The target was a carrier domain-containing protein from Nocardioidaceae, possibly a single domain of it, with the sequence: MTIDTTEATLDRVGEAITDVIGPDHSAGTLTADTLLFGSLPELDSLALVELITVLEDRFGFEMDEDDINAEVFESVGSLAEYVGAQLG

The starting binder was a nanobody (VHH) with the sequence: QVKLQESGGGLVQPGGSLRLSCASSVPISIFFSMGWYRQAPGKQRELVAGIILGTILQYADSVKGRFTISRDDAKNTVFLQMNSLTTEDTAVYYCNALLLRRRVYTEYWGQGTQVTVSS

The site comprised the target's helical stretch from Ser45 to Asp57, the preceding loop bearing Phe37, Leu43 and Asp44, and the segment from Glu62 to Glu74, together forming a hydrophobic surface with acidic residues around it. Residues are numbered sequentially along each chain, without an antibody scheme. All structures were predicted, and every binding outcome was computed from them rather than measured. Each mutant was built on and compared with the reference, the best design up to that point.

The first mutant changed Gln58 to Met in CDR2, where the glutamine had hydrogen-bonded to the backbone of target Leu43. It was predicted to be about as effective a binder as the reference and was not kept. Methionine lay against target Pro41 and Asp44, a contact that may have made up for the missing bond.

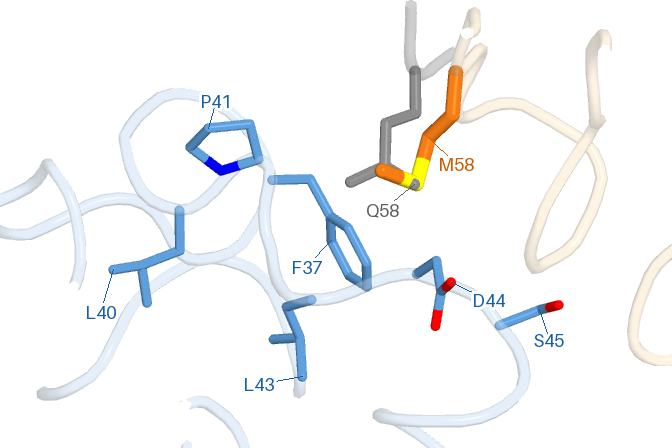
Gln58 to Met near target Pro41, Leu43 and Asp44, with the old side chain gray, the new one orange and target residues blue. Each close-up shows one of several predicted models, with close polar atoms joined by dashes; the discussion ignores those that don't recur across predictions.

In CDR3, Arg103 formed a salt bridge with target Glu56, touched Glu62 and made a backbone hydrogen bond to Glu65. Changing Arg103 to Phe weakened predicted binding. The ring met only Glu56, and binder Arg102 also lost its backbone bond to Glu65. This acidic patch probably suited a positive charge better than a neutral ring.

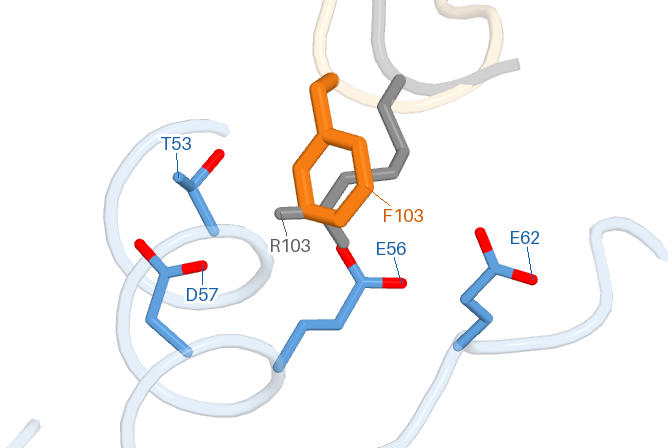
Arg103 to Phe near target Glu56, Asp57 and Glu62, with the old binder laid onto the new pose.

The binder was next changed by Leu53 to Val, at a CDR2 position nestled among target Leu48, Ile68, Asn69, Ala70 and Phe73. What followed was an impairment of modelled binding. Valine retained only Ile68 and Asn69, apparently being too short to reach the rest of this largely hydrophobic patch.

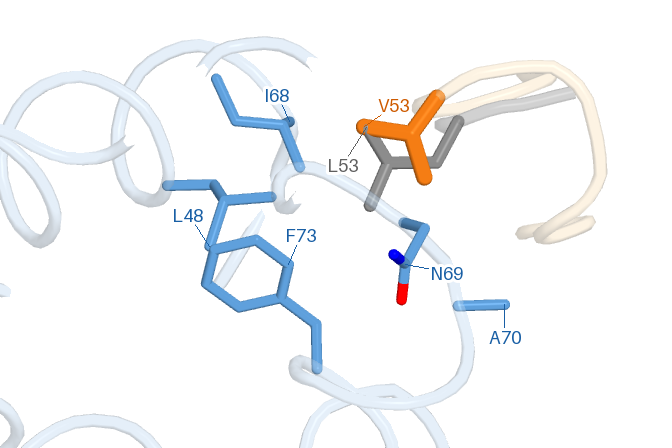
Leu53 to Val among target Leu48, Ile68, Asn69, Ala70 and Phe73.

Ser33 to Gly removed a CDR1 side chain at a position hydrogen-bonded to target Ser45. The mutant was predicted to bind about as well as the reference, which was retained. Glycine hardly met Ser45, while binder Tyr37 gained a hydrogen bond to target Asp44. Either the original bond mattered little or the new one offset its loss.

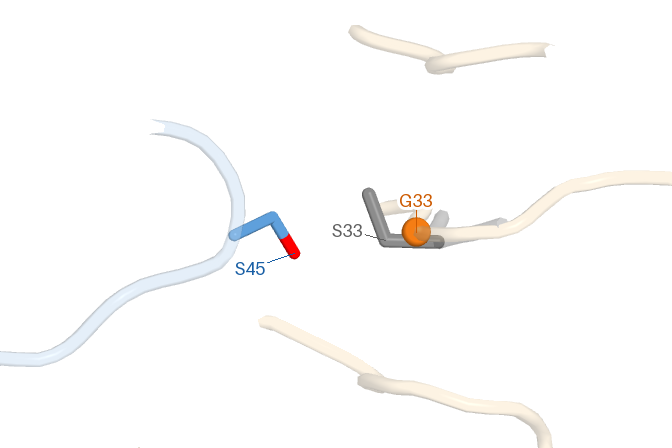
Ser33 to Gly beside target Ser45.

Tyr105 in CDR3 rested on target Val49. Changing Tyr105 to His strengthened predicted binding, and this mutant became the reference. Histidine only grazed target Leu46 and Val49, but binder Leu100 now met Val49, and binder Arg103 exchanged its contacts with target Glu62 and Glu65 for a salt bridge to Asp57. The benefit may therefore have come from the loop settling differently around a smaller ring.

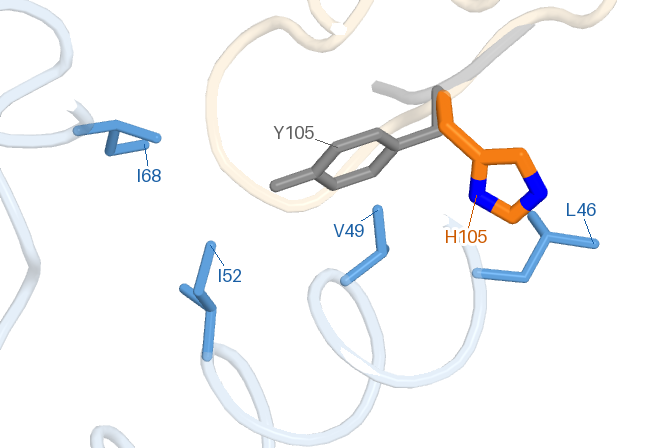
Tyr105 to His near target Leu46, Val49, Ile52 and Ile68.

Arg102 to Gly altered a CDR3 residue that now only brushed target Glu62 and Glu65. The computed result was no net effect on binding, and the change was set aside. Glycine had no stable partner on the target, suggesting that the arginine had contributed little despite the acidic residues nearby.

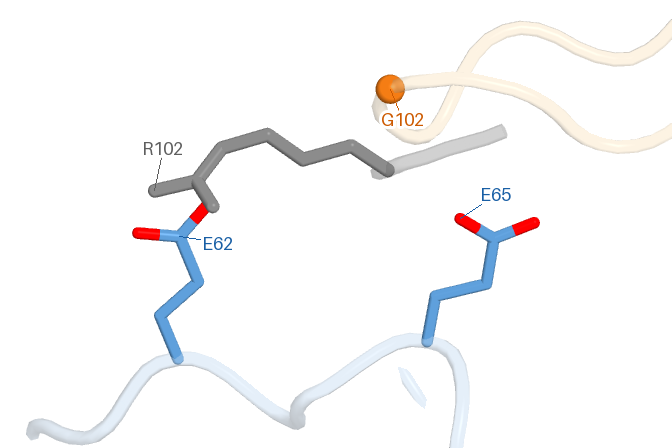
Arg102 to Gly near target Glu62 and Glu65.

A double mutant combined Leu53 to Ala with Arg102 to Tyr. The leucine had contacted target Ile68, Asn69, Ala70 and Phe73, while the arginine had skimmed Glu62 and Glu65. This was a weaker predicted binder than the reference. Alanine reached only Ile68, and tyrosine made no lasting contact. Lost packing at position 53 was the likelier cause, given the valine result, although the two changes were not separated.

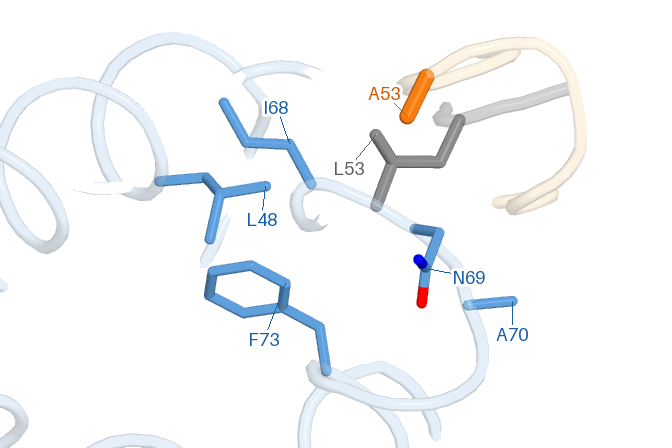
Leu53 to Ala among target Ile68, Asn69, Ala70 and Phe73.

Phe32 in CDR1 lay across target Ser45, Leu48, Val49, Ile52 and Ile68. Changing Phe32 to Ala weakened binding in the model. Alanine held no consistent contact, and binder Leu98 and Arg103 lost their respective contacts with target Leu46 and Asp57. Removing the ring presumably left the hydrophobic face of the helix uncovered and loosened the neighbouring CDR3.

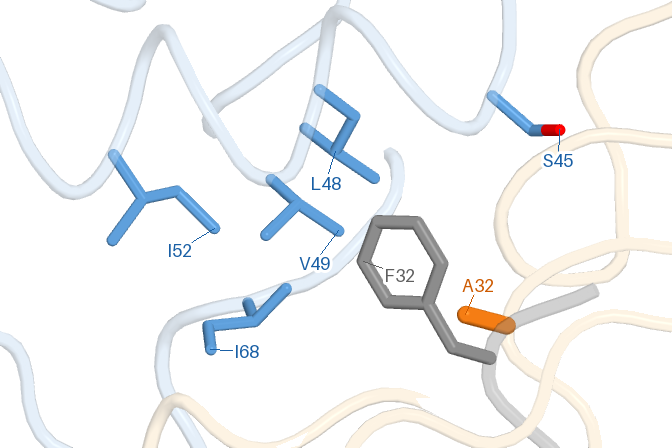
Phe32 to Ala facing target Ser45, Leu48, Val49, Ile52 and Ile68.

The binder's hydrogen-bonding partner for target Ser45 was changed again, by Ser33 to Lys. A large impairment of predicted binding followed. The complex could not be modelled with confidence, so no contacts explained the result. A long, charged side chain may have been hard to accommodate so close to the helix.

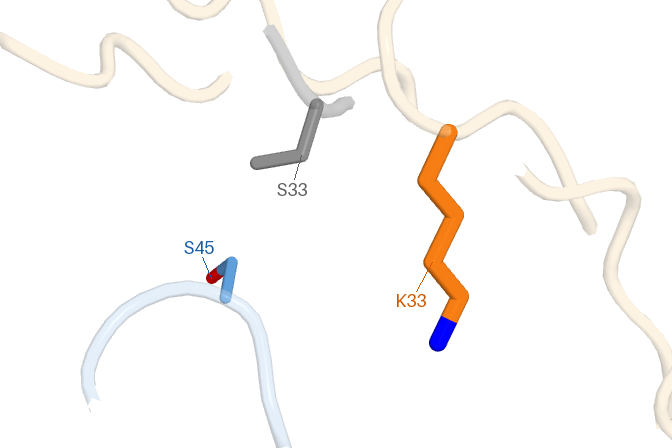
Ser33 to Lys beside target Ser45.

Ile56 to Val in CDR2 was paired with Leu98 to Phe in CDR3. The isoleucine had touched target Phe37 and Ala70, and the leucine target Leu46. The mutant was predicted to be a far weaker binder than the reference. Valine kept Phe37 but lost Ala70, and phenylalanine met target Val49 instead of Leu46. Shorter reach at one position, extra bulk at the other, or both could have been responsible.

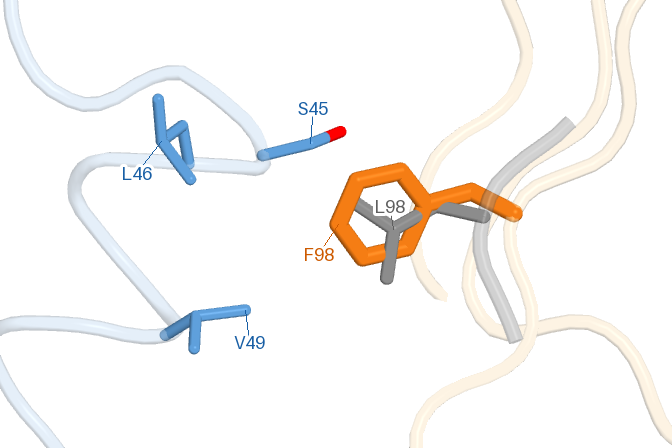
Leu98 to Phe near target Ser45, Leu46 and Val49.

Ile56 to Phe, made alone at the same contact with target Phe37 and Ala70, strengthened modelled binding and was carried into the reference. The ring kept both partners and extended to target Phe73 and Glu74. Binder Ile52 also came against target Asp44, and binder Thr55 against Ala70. The larger, aromatic side chain seemed to fill space between the target's two phenylalanines that isoleucine had left open.

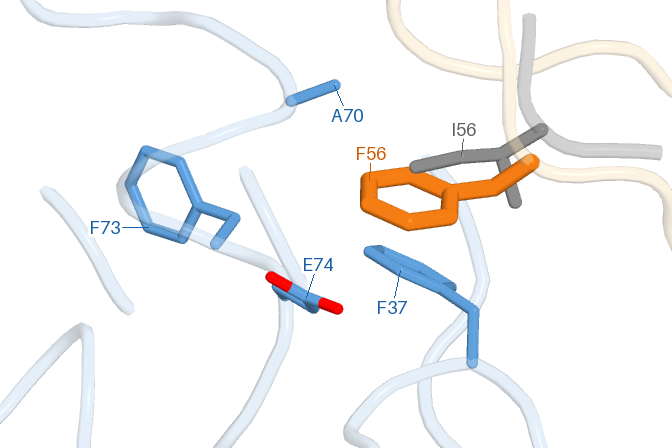
Ile56 to Phe among target Phe37, Ala70, Phe73 and Glu74.

The binder was then changed by Leu98 to Ile, where CDR3 leaned on target Leu46. No net effect on binding was predicted, and leucine stayed. Isoleucine preserved the contact, and binder His105 drew closer to target Val49. An aliphatic side chain of this size appeared to serve with either branching pattern.

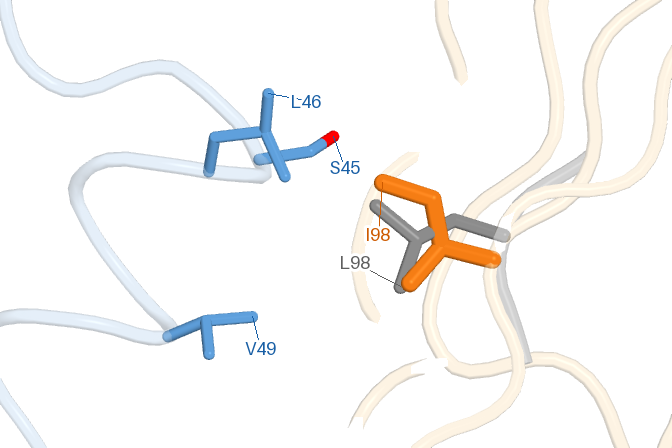
Leu98 to Ile near target Ser45, Leu46 and Val49.

Phe56 to Gly removed the CDR2 ring that touched target Phe37, Ala70, Phe73 and Glu74. Relative to the reference, the mutant was a weaker binder by prediction. Glycine made only glancing contact with Phe37, and binder Thr55 and Phe32 parted from target Ala70 and Ile52, respectively. New contacts elsewhere, including a salt bridge from binder Arg102 to target Glu62, apparently could not replace the ring's packing.

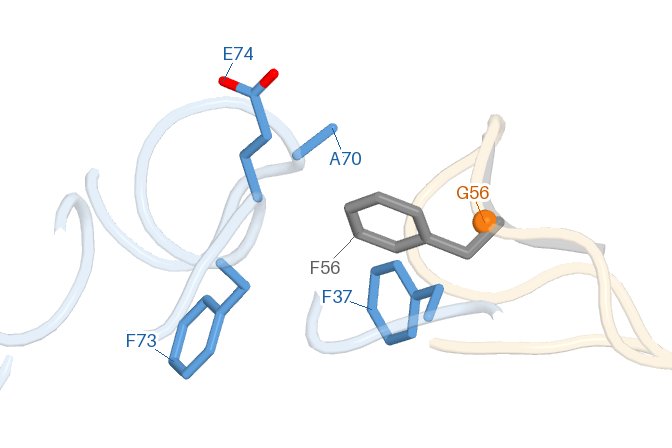
Phe56 to Gly among target Phe37, Ala70, Phe73 and Glu74.

Phe56 to Val replaced the same ring and was combined with Leu57 to Ser, at a neighbouring binder residue that lightly touched target Phe37. Together the changes weakened computed binding. Valine contacted only Phe37, and serine found no regular partner. The result was consistent with a need for bulk at position 56, though a contribution from the serine could not be excluded.

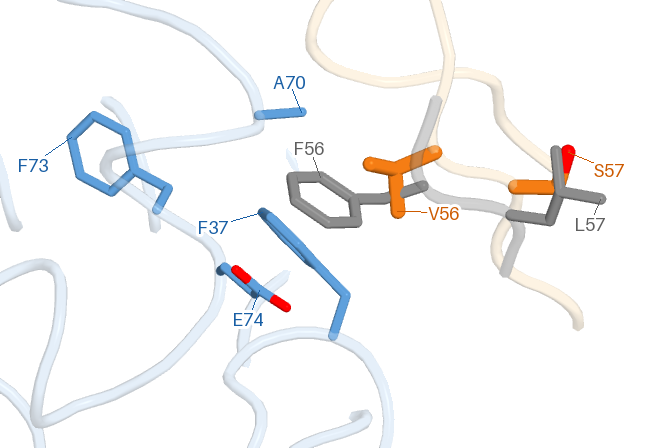
Phe56 to Val and Leu57 to Ser near target Phe37, Ala70, Phe73 and Glu74.

Leu53 to Arg changed the CDR2 residue then seated against target Ile68, Asn69 and Phe73. The predicted consequence was a severe impairment of binding. Arginine kept Ile68 and hydrogen-bonded to the backbone of target Glu65, but gave up Asn69 and Phe73. Although the target was acidic overall, this patch seemed to require nonpolar packing that a charged group could not supply.

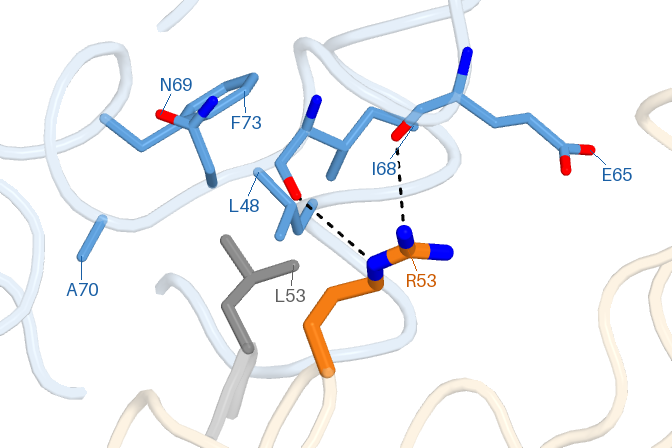
Leu53 to Arg near target Glu65, Ile68, Asn69 and Phe73.

Gln58 to Met recurred on the updated reference, in which the glutamine still bonded to the backbone of target Leu43. The mutant was again a comparably effective binder in the model and was not adopted. Methionine lay along target Pro41, Leu43 and Asp44, and binder Arg102 gained a salt bridge to target Glu62. Packing once more appeared to substitute for the hydrogen bond.

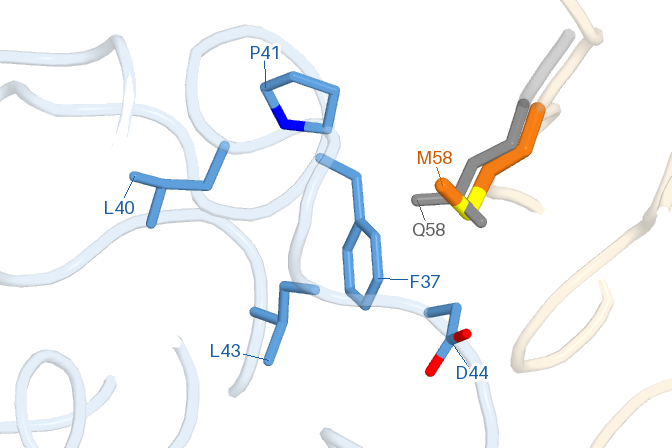
Gln58 to Met near target Phe37, Pro41, Leu43 and Asp44.

Gln58 to Tyr, at that same contact with the target Leu43 backbone, weakened predicted binding. Tyrosine lost the hydrogen bond and scarcely reached target Pro41. Unlike flexible methionine, the rigid ring probably could not follow the target loop closely enough to offer packing in return.

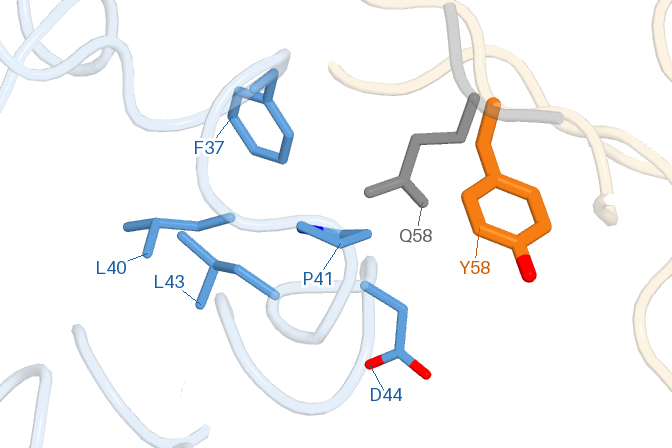
Gln58 to Tyr near target Pro41, Leu43 and Asp44.

The binder was changed jointly by Phe32 to Leu in CDR1 and Leu100 to Phe in CDR3. The phenylalanine had spanned target Ser45, Leu48, Val49, Ile52 and Ile68, whereas the leucine had touched Val49. What followed was an enhancement of predicted binding, and both changes entered the reference. Binder Leu32 kept Leu48, while binder Phe100 covered Val49, Ile52 and Ile68. Binder Leu53 and His105 also gained contacts with target Ala70 and Val49, respectively. The aromatic cover had in effect passed from CDR1 to CDR3, perhaps with a better fit, but neither change could be credited alone.

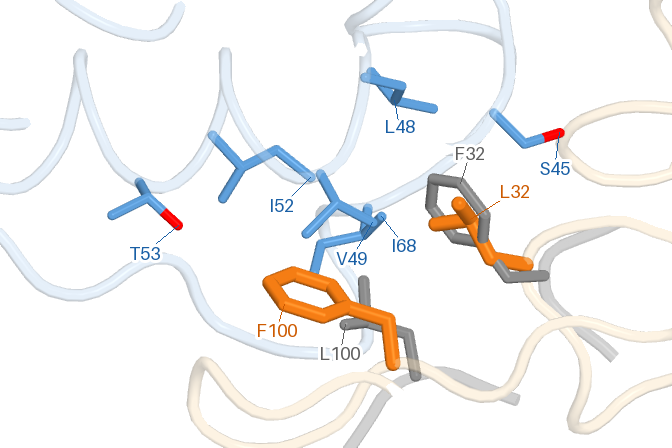
Phe32 to Leu and Leu100 to Phe facing target Leu48, Val49, Ile52 and Ile68.

Ser33 to His placed a ring at the CDR1 position hydrogen-bonded to target Ser45. The mutant was predicted to be about as good a binder as the reference, so serine was retained. Histidine rested against Ser45 without the bond. Since both glycine and histidine had been tolerated, the earlier penalty for lysine more plausibly reflected its charge or length than the loss of the serine hydroxyl.

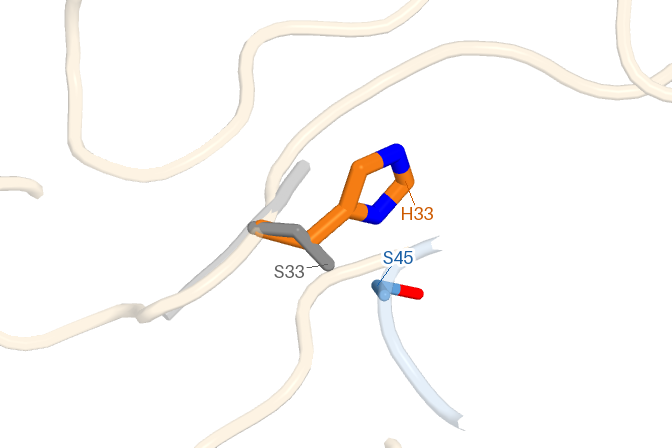
Ser33 to His beside target Ser45.

The best design overall carried Phe32 to Leu, Ile56 to Phe, Leu100 to Phe and Tyr105 to His. It was predicted to bind far better than the starting nanobody, through a confidently modelled interface, and had the sequence: QVKLQESGGGLVQPGGSLRLSCASSVPISIFLSMGWYRQAPGKQRELVAGIILGTFLQYADSVKGRFTISRDDAKNTVFLQMNSLTTEDTAVYYCNALLFRRRVHTEYWGQGTQVTVSS

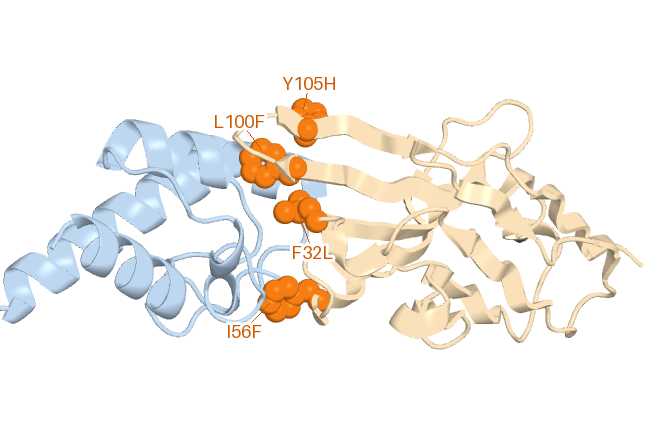
The whole final complex, with the target pale blue, the binder pale orange and the side chains that differ from the start as orange spheres.

Taken together, the predictions favored a binder that covered the target's hydrophobic surface with nonpolar side chains of sufficient reach. In CDR2, this meant leucine at position 53, against target Ile68 and Phe73, and phenylalanine at 56, against target Phe37 and Ala70. Over target Leu48, Val49 and Ile52, they favored a leucine and an aromatic ring, best arranged as binder Leu32 and Phe100. The rest of CDR3 did best with leucine or isoleucine at 98 beside target Leu46, histidine rather than tyrosine at 105, and arginine at 103 to pair with target Glu56 and Asp57. There was more latitude at binder position 33, which accepted serine, glycine or histidine, at 58, which accepted glutamine or methionine, and at 102, where the arginine was dispensable. The predictions argued against shortening or charging position 53, shrinking 56, reducing 32 to alanine, replacing the charge at 103 with a phenyl ring, and placing lysine at 33 or tyrosine at 58.